Side-chain replacements in a nanobody against a bacterial antidote protein

A tyrosine on a helix, with small nonpolar and acidic neighbours, was the landmark of this site on a probable addiction module antidote protein from bacteria. The binder was a 119-residue nanobody. Every structure and binding outcome here came from computation, and none from experiment.

Target sequence: MAKKLHIDDLSDFDPAKLLKDDEDIAAYLTVVLEENDPALLAAALGDIAKAKGMTDIARATGLSREALYRALKPTAKPRFDTISRVCTALGVKLVAEPIHTH

Starting nanobody: QVQLVESGGGLVQPGGSLRLSCAASGFDFRRSIMYWVRQAPGKGPEWLSHMIVGVGHTKYTDSVKGRFTISRDNAKNTLYLQMNSLKPDDTAVYYCVAQTIYDLSVPYWGQGTQVTVSS

Numbering runs sequentially along each chain, without an antibody scheme. In the starting model, the target's tyrosine, Y28, met binder residues from all three CDR loops. Each variant was built on the baseline, the best design up to that point, and compared with it.

The first variant was P107->I, in CDR3, where the proline only grazed target P15. The modelled interface improved, and this became the baseline. Isoleucine lay against target L10 and P15 and made a backbone hydrogen bond with L5, while the binder's first residues engaged target M1 and A2. Unlike proline, isoleucine has a backbone NH, which probably helped CDR3 pair with the target's strand.

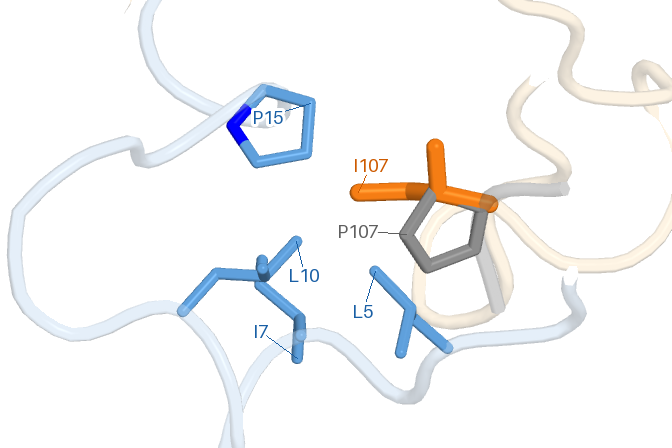
P107->I near target L5, I7, L10 and P15, with the old side chain gray, the new one orange and target residues blue. Here and below, any dashes link polar atoms that lie close in one sampled model; the text counts only contacts that most of the models share.

I101->S/Y108->N changed two CDR3 residues. I101 had touched target Y28, V31, V32 and E35, with a backbone hydrogen bond to Y28, and Y108 had touched A2 and K4. The predicted loss was large, so the baseline stood. Neither new residue held a steady contact, and the pose shifted. Removing nonpolar surface was a likely cause, though the two effects could not be separated.

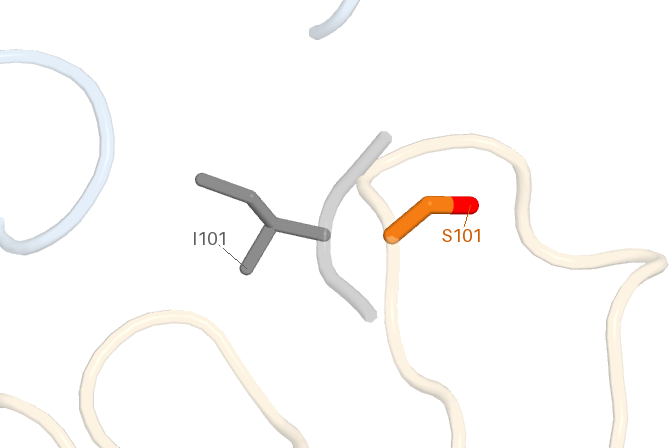
I101->S, with the old binder laid onto the new pose and no target residue close enough to draw.

In CDR1, R31->K replaced an arginine that formed a salt bridge with target E35. The modelled interface was essentially unchanged, and arginine stayed. Lysine made the same bridge, suggesting that either positive side chain could serve.

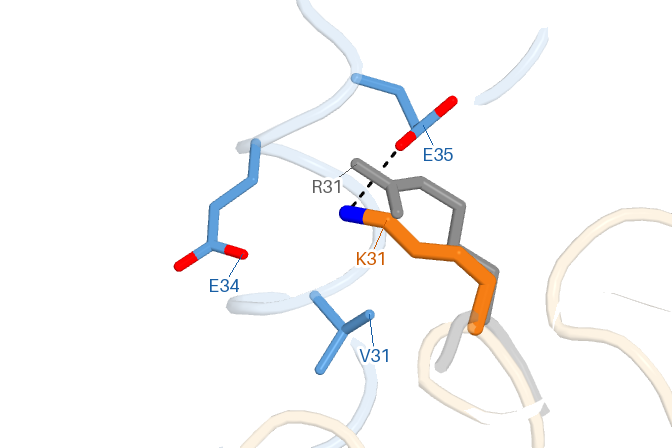
R31->K beside target V31, E34 and E35.

Q99->T/I107->L altered two CDR3 positions near target P15, which Q99 only brushed and I107 touched along with L10. A predicted gain followed, and both replacements entered the baseline. Threonine rested on P15, leucine kept the backbone bond to L5 and added target F13, and binder L104 reached P15 and A16. The pair apparently fitted this nonpolar patch more closely, but neither could take the credit alone.

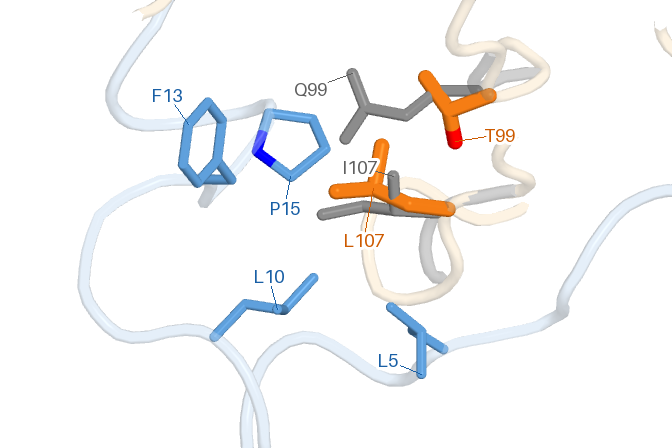
Q99->T/I107->L with target L5, L10, F13 and P15.

V106->W enlarged a CDR3 residue that had touched only target K4. The modelled interface improved, and the baseline took on the tryptophan. Its ring spanned target K4, L5 and H6, probably covering a stretch of strand too broad for valine.

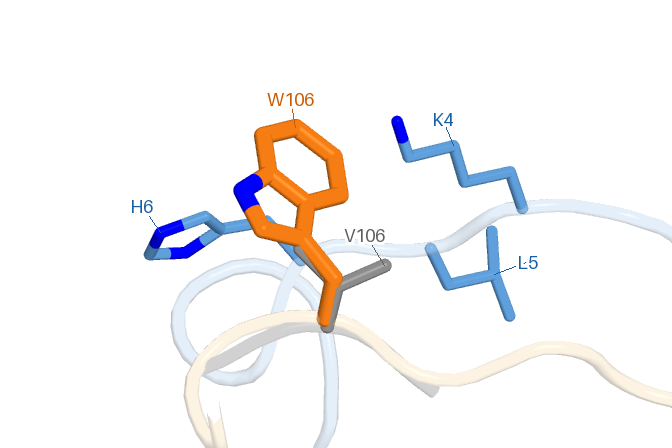
V106->W along target K4, L5 and H6.

In CDR2, I52->N replaced an isoleucine seated against target D24, A27 and Y28. The modelled interface deteriorated sharply, and the variant was dropped. Asparagine hydrogen-bonded to the side chain and backbone of D24 but left A27 and Y28, and binder V55 lost A27 and V31. The new bonds apparently could not make up for the close nonpolar fit.

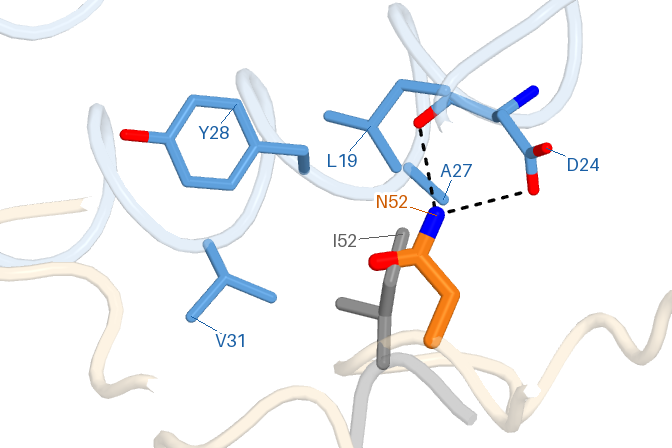
I52->N among target L19, D24, A27, Y28 and V31.

D28->T changed a binder CDR1 aspartate with no steady target contact. It brought neither a clear predicted gain nor a loss, and was not kept. Threonine also stayed clear of the target, and a new salt bridge from binder R31 to target E34 made no evident difference.

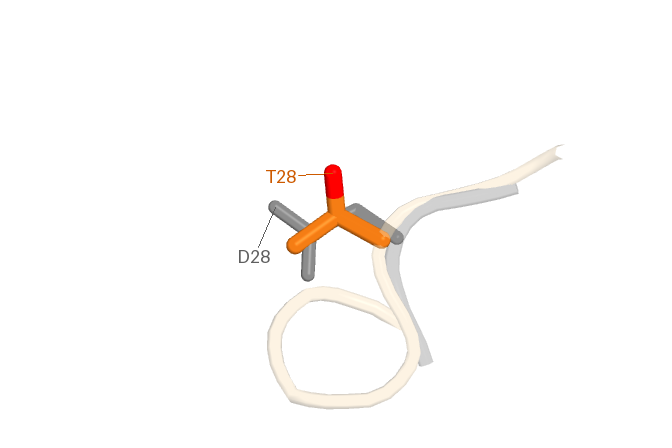
Binder D28->T, with no target residue close enough to draw.

I52->T put a smaller branched residue where isoleucine met target D24, A27 and Y28. The result was a large predicted loss, and isoleucine remained. Threonine touched only D24, suggesting that branching was not enough without isoleucine's length and nonpolar surface.

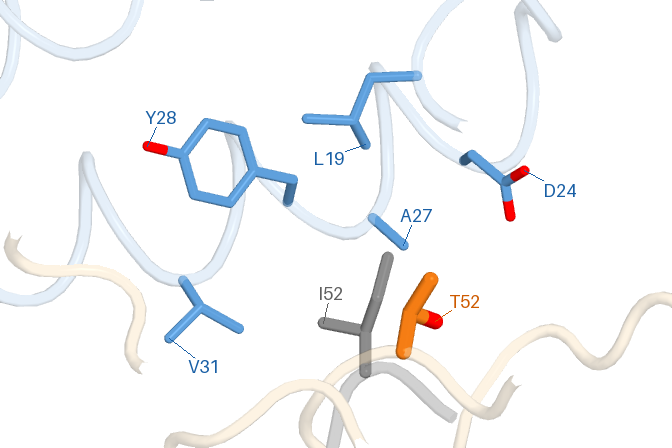
I52->T among target L19, D24, A27, Y28 and V31.

T99->Q/W106->I exchanged the threonine on target P15 and the tryptophan across K4, L5 and H6. The modelled interface deteriorated, so both originals stayed. Glutamine found no steady partner, isoleucine reached only K4, and binder L104 left P15 and A16. Less coverage of the strand fitted the earlier result at 106, though position 99 may also have contributed.

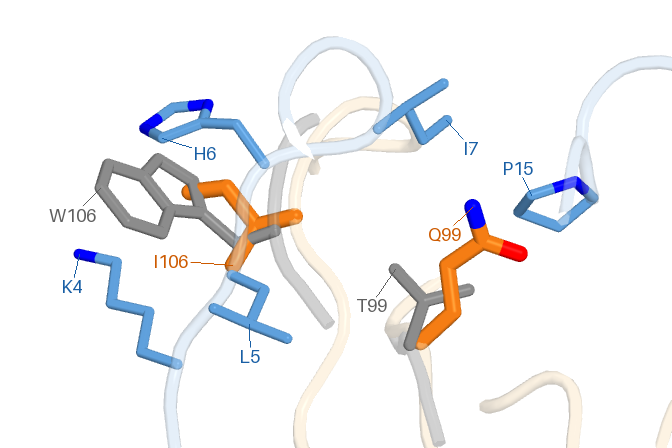
T99->Q/W106->I with target K4, L5, H6, I7 and P15.

Y108->E put an acid in place of the CDR3 ring lying against target K4. It gave a predicted loss and was set aside. Despite the lysine's opposite charge, glutamate made no steady contact, and the binder's N-terminus lost its hold on target M1 and A2. The ring probably helped keep the two chain ends together.

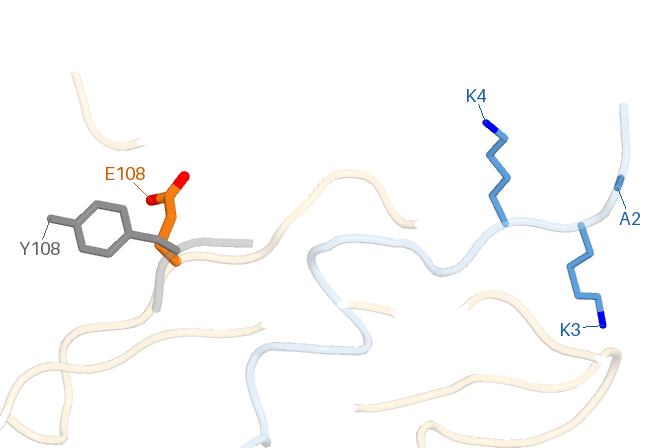
Y108->E near target A2, K3 and K4.

With I52->R, a long, positive side chain replaced the isoleucine against target D24, A27 and Y28. The predicted loss was severe, and the baseline held. Arginine touched only A27 and formed no salt bridge with D24. Binder I33 also lost target Y28, and binder Y35 and V37 lost F13, as if a poor local fit had disturbed the wider interface.

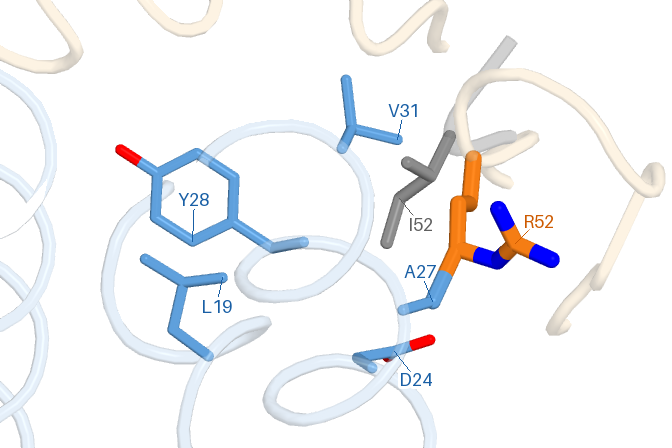
I52->R among target L19, D24, A27, Y28 and V31.

G54->Y added a ring to CDR2 where glycine had scarcely reached target V31. The modelled interface held level, and glycine was retained. Tyrosine met target V31 and E34, but binder V55 lost V31 and binder R31 lost some contact with E35, so the changes may have cancelled out.

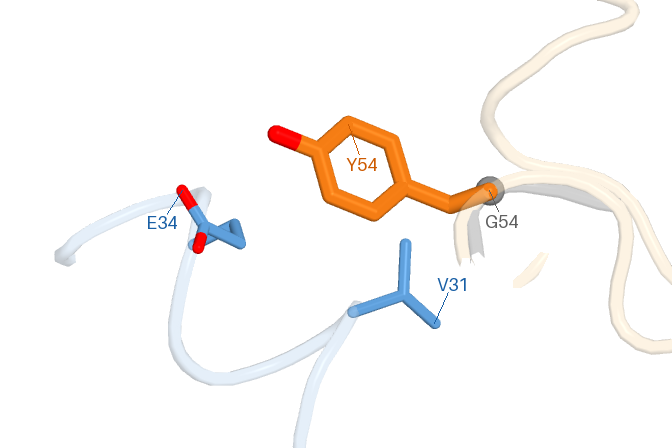
G54->Y beside target V31 and E34.

Y35->P replaced the binder's CDR1 tyrosine that rested on target F13 and L18. The modelled interface deteriorated, and the tyrosine stayed. Proline kept only L18, while binder T99 and L104 both lost target P15. The ring probably supported this whole nonpolar cluster, and proline may also have strained the backbone.

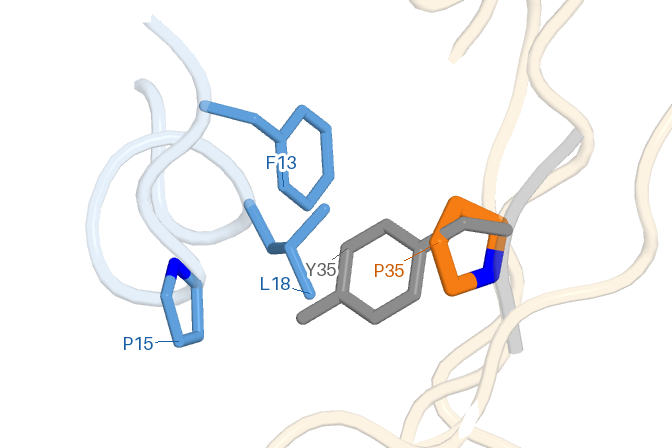
Binder Y35->P with target F13, P15 and L18.

I52->L swapped the isoleucine on target D24, A27 and Y28 for its isomer. A large predicted loss ruled it out. Leucine kept A27 and Y28 but missed D24, and binder V55 lost A27. These modest changes hardly explained the size of the loss. Together with asparagine, threonine and arginine, the result suggested a need for isoleucine's particular shape as well as its nonpolar character.

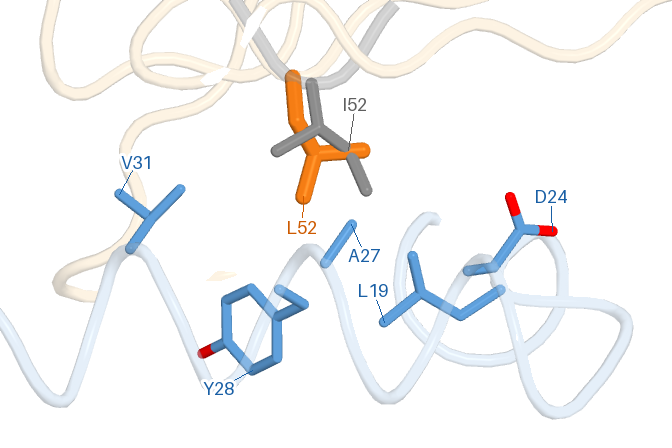
I52->L among target L19, D24, A27, Y28 and V31.

In CDR3, Y102->W replaced a tyrosine that hydrogen-bonded to target E35 and touched L40. The prediction barely moved, leaving the baseline as it was. Tryptophan gave up E35 but kept L40, which binder I101 now also reached. The hydrogen bond seemed dispensable, or was offset by the added nonpolar contact.

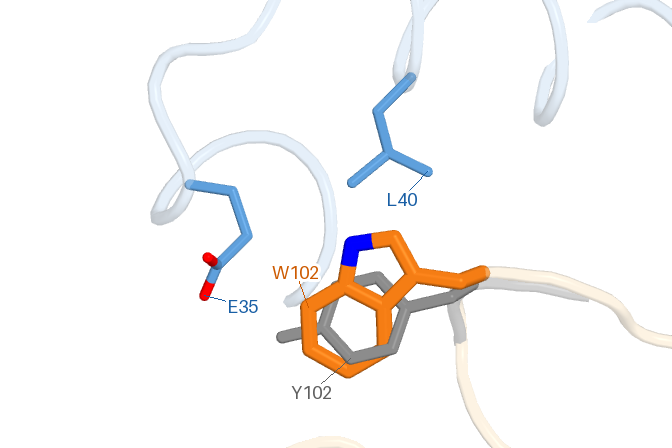
Y102->W with target E35 and L40.

L107->N made a polar residue of the leucine that, in this baseline, touched target I7, F13 and P15 and bonded to the L5 backbone. A predicted loss kept leucine in place. Asparagine preserved the backbone bond and F13 but lost I7 and P15. Strand pairing thus seemed to be only part of this position's job, with a nonpolar side chain supplying the rest.

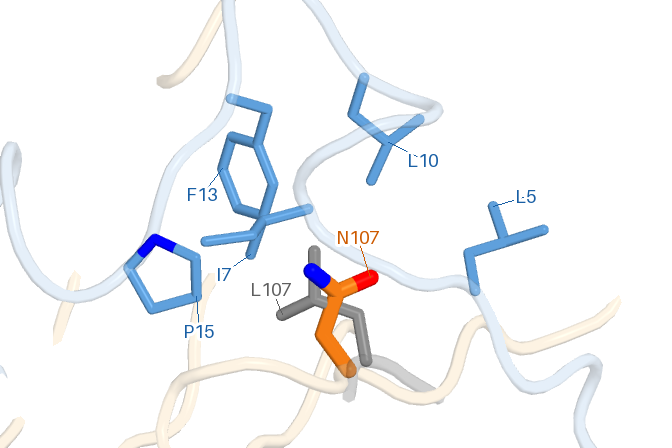
L107->N with target L5, I7, L10, F13 and P15.

H57->S/W106->K removed two rings. H57, in CDR2, had touched target E23, D24 and A27 and hydrogen-bonded to D24, while W106 had covered K4 to H6. The modelled interface deteriorated, and neither replacement was adopted. Serine only skimmed A27, and lysine had no steady contact, perhaps repelled by target K4. The binder's N-terminus also let go of M1 and A2. Either replacement could have been responsible.

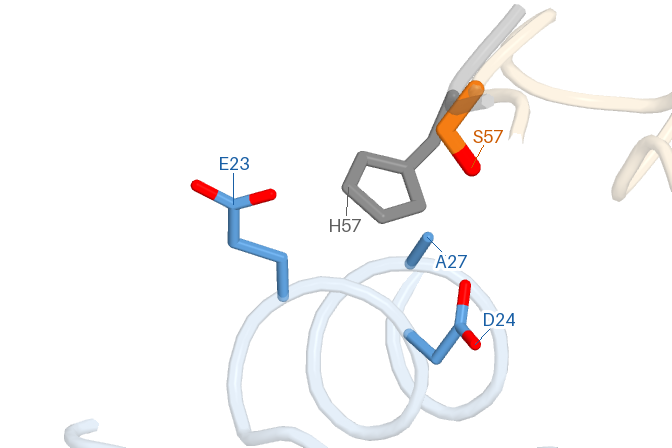
H57->S near target E23, D24 and A27.

I101->A/L107->F shrank the residue on target Y28, V31, V32 and E35 and enlarged the one on I7, F13 and P15. This produced a large predicted loss and was not carried forward. Alanine kept just a glancing contact with Y28, whereas phenylalanine held the L5 backbone bond and touched I7, L10 and P15. Position 101 was the likelier cause, as in the serine variant, but it was never changed alone.

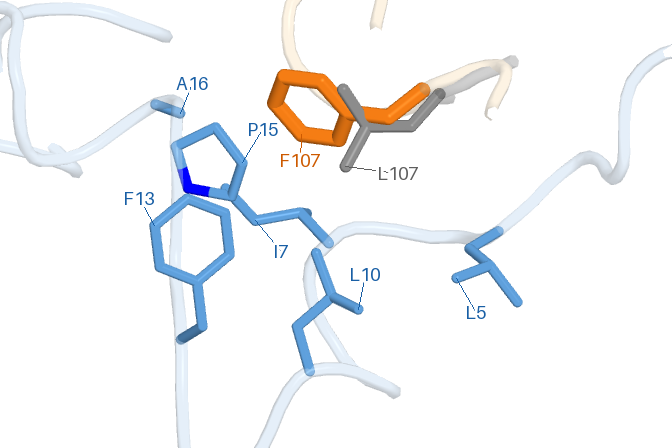
L107->F with target L5, I7, L10, F13, P15 and A16.

The best design overall was the baseline established by V106->W, which carried Q99->T/V106->W/P107->L relative to the start. Its modelled interface was greatly improved and was predicted with confidence.

Final nanobody: QVQLVESGGGLVQPGGSLRLSCAASGFDFRRSIMYWVRQAPGKGPEWLSHMIVGVGHTKYTDSVKGRFTISRDNAKNTLYLQMNSLKPDDTAVYYCVATTIYDLSWLYWGQGTQVTVSS

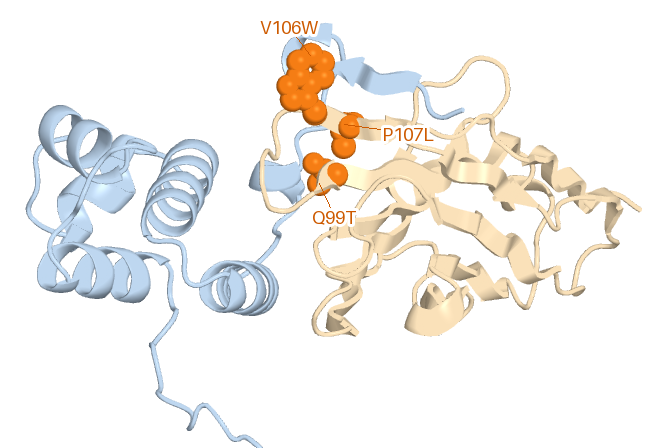
The whole final complex, with the target pale blue, the binder pale orange and side chains that differ from the start as orange spheres.

Against this target, the predictions favored a binder that paired with the N-terminal strand while covering the nearby nonpolar patch and helix. In the final model, binder S105, L107 and W109 made backbone bonds to target I7, L5 and K3. Along that strand, the preferred residues were a broad tryptophan at binder position 106, a nonpolar residue such as leucine at 107 and tyrosine at 108. Binder Y35 and T99 helped cover target F13, P15 and L18. On the helix around target Y28, binder position 52 called specifically for isoleucine, and I101 probably mattered too. Binder H57 and K59 faced the acidic stretch from D21 to D24, though neither was tested alone.

Binder positions 28, 31, 54 and 102 tolerated the replacements tried, without predicted gain. The predictions argued against any of the tested substitutes at 52, proline at 35 or 107, and probably small residues at 101. They also disfavored trading a well-seated ring or nonpolar side chain for a polar or charged one, even when a hydrogen-bond partner or an opposite charge lay close by.